Side-chain swaps in an antibody Fv against a Bacillota protein

The target is a conserved domain protein from Bacillota.

Target sequence: MENIIGISEAARLIGIAEQPLRCMLKSNKCTFGVAYKREGSTRHIYRIDKNALDRCLKGEQNLFKN

Starting Fv, with heavy chain (HC) and light chain (LC) each numbered sequentially: VH: EVKLVESGGGLGQPGGSLRLSCATSGFISNDAYMNWARQPPGKALEWLGFIGSELSGLTTEYSASVKGRFTISRDNSQGILYLQMNTLRAEDSATYYCARVNAKGELYWGQGTSVTVSS VL: DVLMTQTPLSLPVSLGDQASISCRFSQSLLSSYGTTLLEWYLQKSGQSPKLLIYKVSNRASGVPDRFSGSGSGTDFTLKISRVEAEDLGVYYCFQRRLAPYTFGGGTKLEIK

Every structure and binding outcome described here is a computed prediction, not a measurement.

Q: The first design combines HC L55N and HC G105K. Leu55, in CDR-H2, rests against target Ile5, Leu13, Lys50, Leu53, Asp54 and Leu57, while Gly105, in CDR-H3, grazes target Asn62. What happens?

A: Computed binding goes down sharply, and no reliable complex emerges. Polar asparagine probably suits that largely hydrophobic patch poorly, though the lysine may also matter. The start remains the parent sequence, the best so far, on which each design is built.

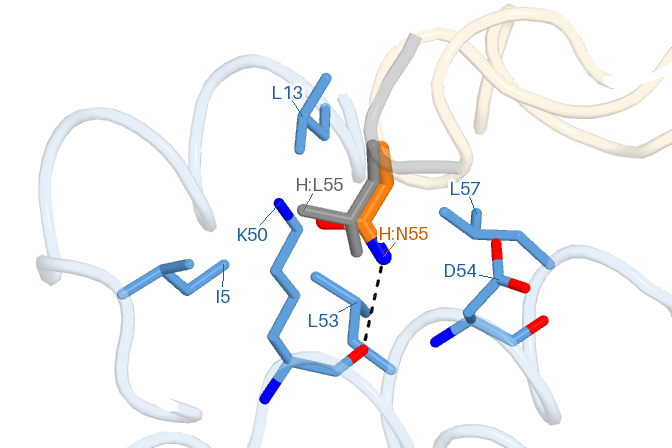
HC L55N (old side chain gray, new orange) is shown with target Ile5, Leu13, Lys50, Leu53, Asp54 and Leu57 (blue). Throughout, dashed lines are the polar contacts of just the one model drawn; the text goes by what most predictions agree on, which may be fewer bonds.

Q: LC Thr35, in CDR-L1, hydrogen-bonds to the backbone of target Glu60. What does T35S do?

A: The swap is predicted to be harmless but no gain, and is not kept. Serine loses the bond and only brushes target Asn62, so that bond seems dispensable.

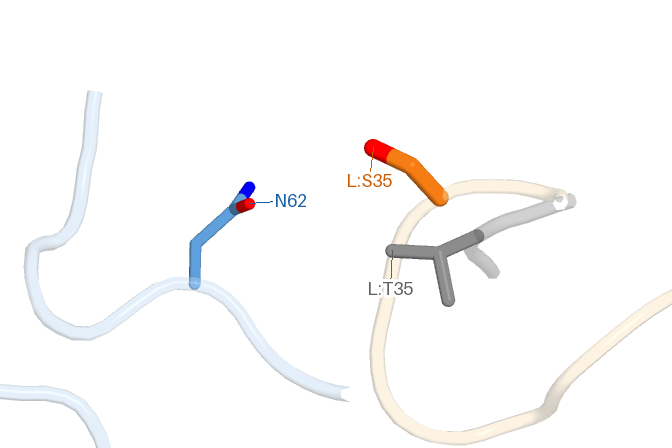
LC T35S is shown with target Asn62.

Q: HC Leu55 covers the patch around target Leu13 and Leu57, and HC Ala103, in CDR-H3, lightly touches target Asn62 and Leu63. How do L55E and A103S fare together?

A: The predicted effect is strongly negative, with no dependable binding pose. Burying glutamate among leucines and beside target Asp54 is probably costly, although the serine's share is unknown.

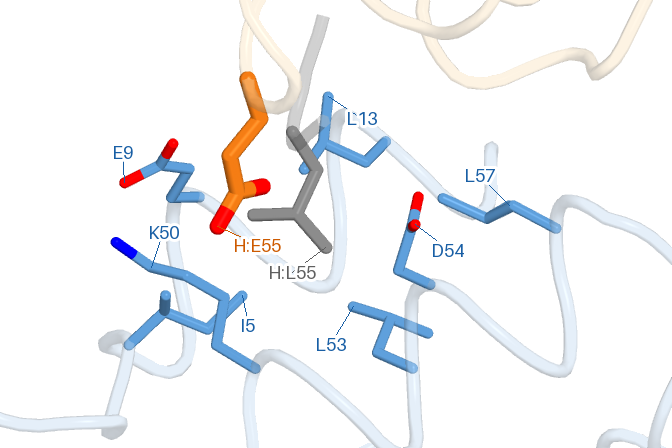
HC L55E is shown with target Ile5, Glu9, Leu13, Lys50, Leu53, Asp54 and Leu57.

Q: HC Lys104, in CDR-H3, just reaches target Asn62. Does reversing its charge with K104E matter?

A: Computed binding is about level, and the parent sequence stays. Glutamate makes the same faint contact, suggesting that charge matters little here.

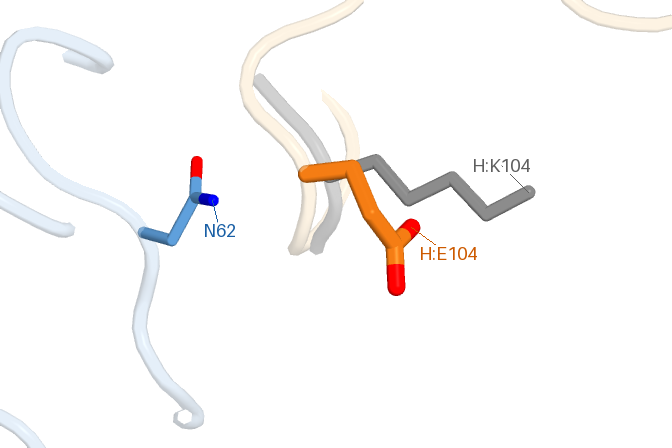
HC K104E is shown with target Asn62.

Q: In CDR-H1, HC Ser29 hydrogen-bonds to the backbones of target Leu13 and Ile14. HC Tyr33 lies against target Asp54, Leu57 and Lys58, bonding to Asp54 and, backbone to backbone, to Leu57. What follows from S29L with Y33R?

A: This design underperforms badly in silico. Leu29 trades its hydrogen bonds for packing on target Ile14, Leu57 and Leu63. Arg33 keeps the backbone bond but loses Asp54 and brings positive charge close to target Lys58, which HC Phe50 no longer contacts. Repulsion may contribute, but the swaps cannot be separated.

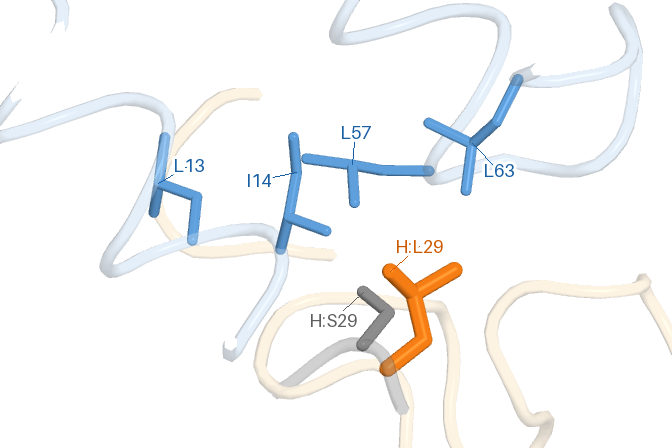
HC S29L is shown with target Leu13, Ile14, Leu57 and Leu63.

Q: HC Tyr33 and HC Ser53, in CDR-H2, both hydrogen-bond to target Asp54 and touch target Leu57. What about Y33D with S53T?

A: The pair is predicted to be very harmful and yields no convincing complex. Aspartate removes the ring and could repel Asp54; threonine keeps a hydroxyl but adds a methyl group.

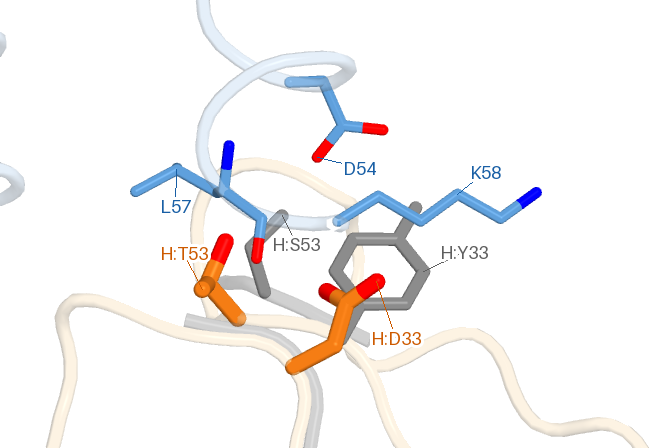
HC Y33D and S53T are shown with target Asp54, Leu57 and Lys58.

Q: HC Val101, in CDR-H3, sits on target Gly59, and LC Leu37, in CDR-L1, on target Glu60. What do HC V101I and LC L37V change?

A: The predicted effect is neutral, and neither is carried forward. Both contacts persist, and LC Arg96 gains a hydrogen bond to the backbone of target Lys58. Modest size changes appear tolerated along this target loop.

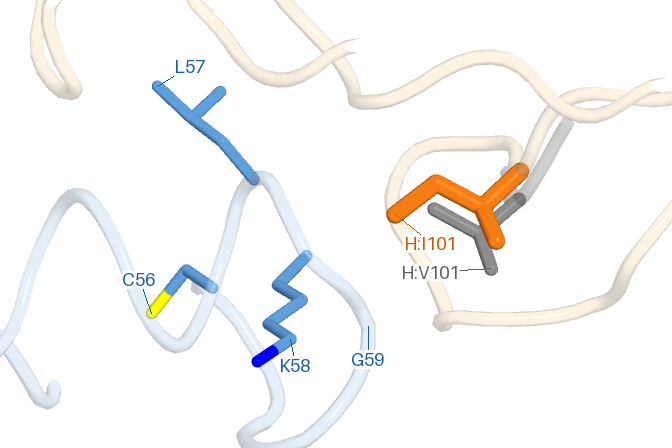
HC V101I is shown with target Cys56, Leu57, Lys58 and Gly59.

Q: HC Ser53 bonds to target Asp54, and nearby HC Leu55 covers the hydrophobic patch. How does S53N with L55A do?

A: It is expected to be a much weaker binder, and its placement is uncertain. Alanine is probably too small to fill the patch. Asn53 may contribute, but three different replacements of Leu55, each paired with another swap, now share this outcome.

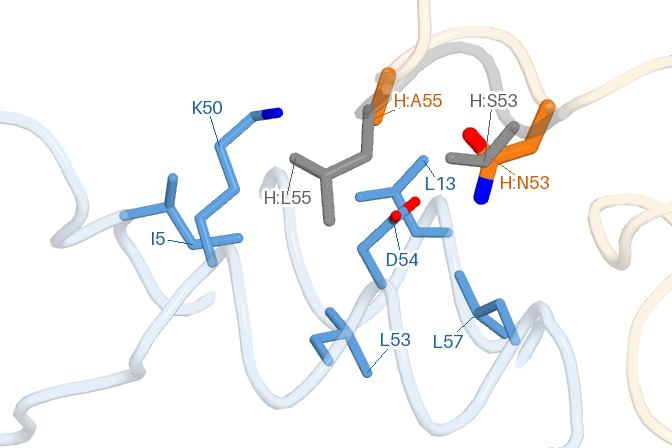
HC L55A and S53N are shown with target Ile5, Leu13, Lys50, Leu53, Asp54 and Leu57.

Q: HC Tyr33 spans target Asp54, Leu57 and Lys58. What does Y33D do alone?

A: Computed binding again goes far down, without a trustworthy pose. This swap is thus sufficient without S53T, presumably because a short acid cannot replace the ring's packing and faces another acid.

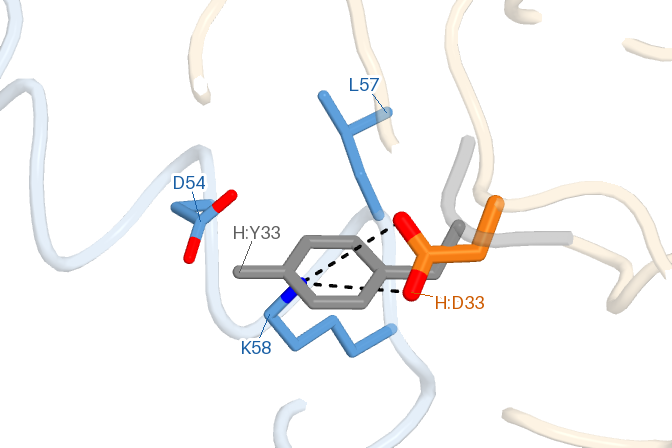
HC Y33D is shown with target Asp54, Leu57 and Lys58.

Q: HC Phe50, in CDR-H2, leans on target Lys58. What is the effect of F50V?

A: The swap is predicted to be helpful, and this design becomes the parent sequence. Valine has no lasting target contact, but HC Val101 shifts from target Gly59 to Lys58, and HC Ala103 gains packing and a backbone hydrogen bond with target Leu63. Removing the ring may let CDR-H3 settle more favorably.

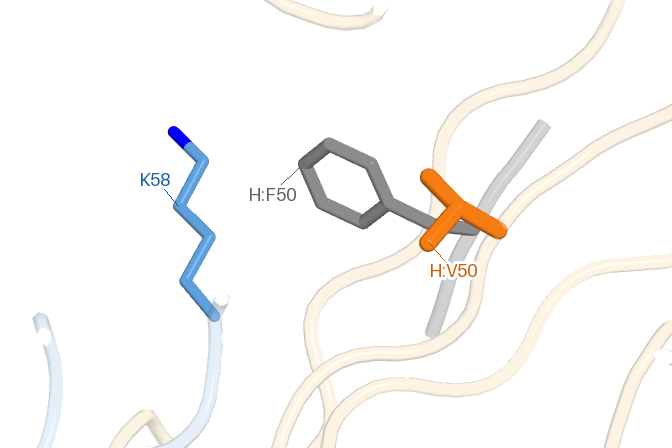
HC F50V is shown with target Lys58.

Q: HC Asp31, in CDR-H1, touches target Leu13 and Leu57 and shares a backbone hydrogen bond with Leu13. LC Tyr33, in CDR-L1, lies on target Arg55. What comes of HC D31N with LC Y33N?

A: The design outperforms the parent sequence in silico and replaces it. Asn31 keeps the packing and bonds to the Leu13 backbone, while LC Asn33 only skims target Arg55 and Glu60. HC Phe27 gains target Ile14, Ile16 and Phe64, although HC Asn30 loses its backbone bonds and HC Leu55 loses target Ile5. A neutral amide may suit the leucines better than a charge, but neither swap is tested alone.

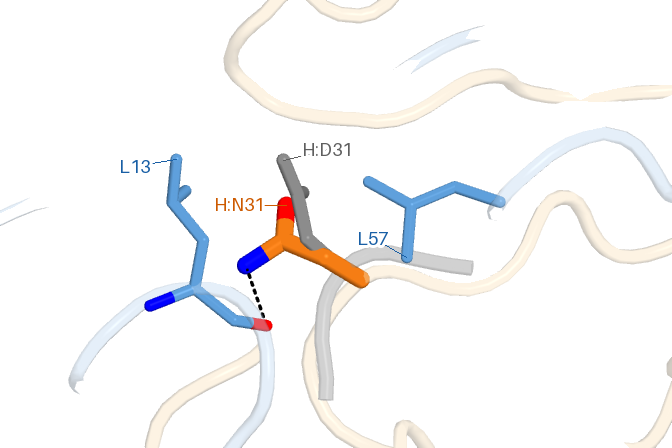
HC D31N is shown with target Leu13 and Leu57.

Q: HC Tyr33 still hydrogen-bonds to target Asp54 and covers target Leu57 and Lys58. What happens when Y33F removes its hydroxyl?

A: The predicted effect is negative. Phenylalanine preserves the packing and backbone bond, and HC Phe27 gains target Leu63, but the bond to Asp54 disappears. The hydroxyl therefore seems to matter.

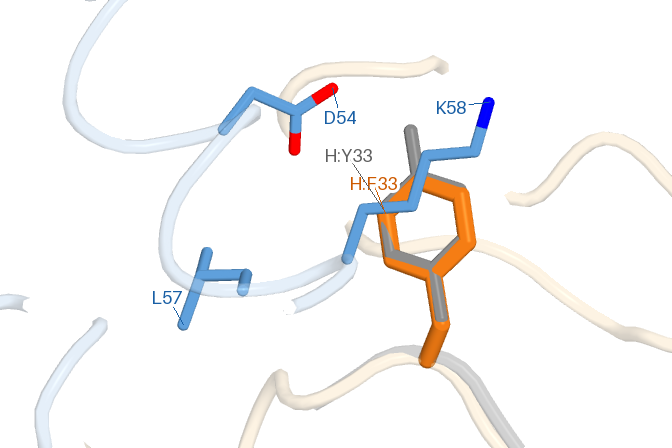
HC Y33F is shown with target Asp54, Leu57 and Lys58.

Q: HC Gly105 now grazes target Gly59, while HC Tyr33 holds target Asp54, Leu57 and Lys58. How do Y33V and G105N fare?

A: Computed binding goes down steeply, leaving no credible pose. Valine offers neither ring nor hydroxyl, a likely cause, though Asn105 may add to the loss.

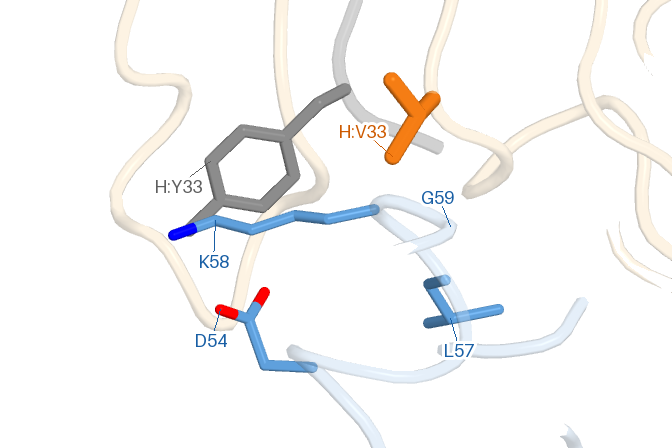
HC Y33V is shown with target Asp54, Leu57, Lys58 and Gly59.

Q: HC Gly105 has only that faint contact with target Gly59. What does G105H do?

A: A weaker binder is expected. Yet histidine lies along target Gly59, Glu60, Gln61 and Asn62, hydrogen-bonding to the last two. Other contacts come and go, with HC Ile28 losing target Leu63 and HC Val101 losing target Lys58. The contacts alone do not explain the drop; the loop may need glycine's small size or flexibility.

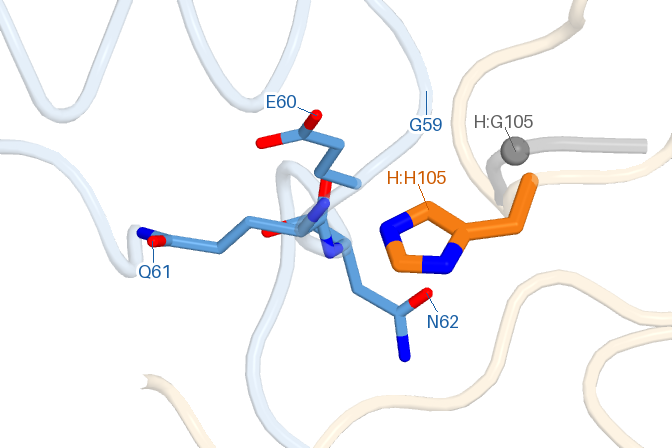
HC G105H is shown with target Gly59, Glu60, Gln61 and Asn62.

Q: HC Gly105 is beside target Gly59, and LC Leu37 rests on target Glu60. What about HC G105K with LC L37R?

A: Together they are predicted to be very harmful. Lys105 stretches along target Gly59 to Asn62 and Arg37 touches Glu60, but neither forms a salt bridge. HC Val101 and LC Arg96 both lose target Lys58, perhaps because the long side chains crowd this loop.

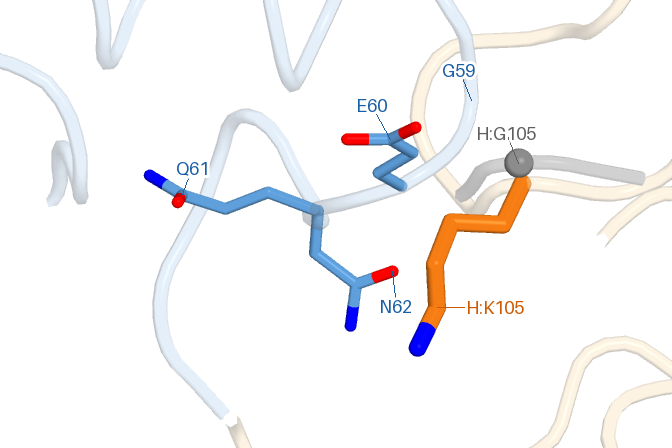
HC G105K is shown with target Gly59, Glu60, Gln61 and Asn62.

Q: HC Ser29 now lacks a consistent target contact, and HC Val101 touches target Lys58 and Gly59. What do S29P and V101N bring?

A: Computed binding goes up, and both swaps are kept. Pro29 nestles against target Ile14 and Leu57, while Asn101 stays on Gly59 and hydrogen-bonds to the Leu57 backbone. HC Asn30 and Asn31 regain backbone-to-backbone bonds around target Leu13 and Ile14, as HC Phe27 loses target Ile14, Ile16 and Phe64. Proline may steady CDR-H1 and asparagine may satisfy a free carbonyl, but their shares are unknown.

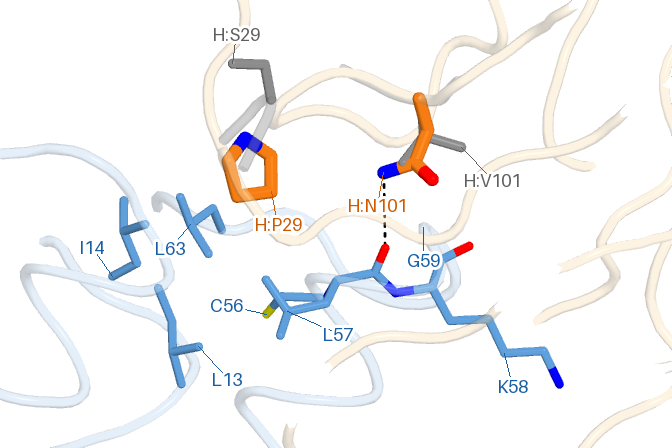
HC V101N and S29P are shown with target Leu13, Ile14, Cys56, Leu57, Lys58, Gly59 and Leu63.

That design is the best overall. It carries HC S29P, D31N, F50V and V101N plus LC Y33N, has a confidently modelled interface, and is expected to be a much stronger binder than the start.

Final sequence: VH: EVKLVESGGGLGQPGGSLRLSCATSGFIPNNAYMNWARQPPGKALEWLGVIGSELSGLTTEYSASVKGRFTISRDNSQGILYLQMNTLRAEDSATYYCARNNAKGELYWGQGTSVTVSS VL: DVLMTQTPLSLPVSLGDQASISCRFSQSLLSSNGTTLLEWYLQKSGQSPKLLIYKVSNRASGVPDRFSGSGSGTDFTLKISRVEAEDLGVYYCFQRRLAPYTFGGGTKLEIK

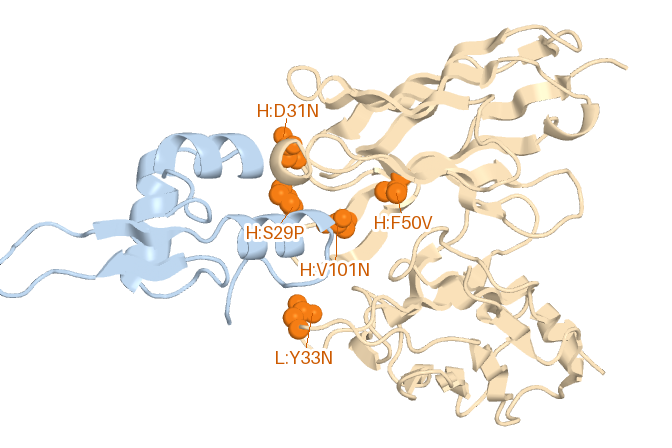
The final complex shows the target in pale blue, the binder in pale orange and side chains differing from the start as orange spheres.

The predictions favor a binder centered on the helical surface around target Leu13, Asp54 and Leu57. HC position 55 appears to need a sizeable hydrophobic side chain such as leucine, and HC position 33 a tyrosine, with its ring for packing and its hydroxyl for Asp54. HC Ser53 also bonds to Asp54, and HC Glu54 forms a salt bridge with target Arg12. Favored additions are valine at HC position 50 and, as tested in pairs, HC Pro29 with HC Asn101 and HC Asn31 with LC Asn33. The predictions argue against polar or tiny residues at HC position 55, losing HC Tyr33, and replacing HC Gly105, even when a larger side chain adds contacts.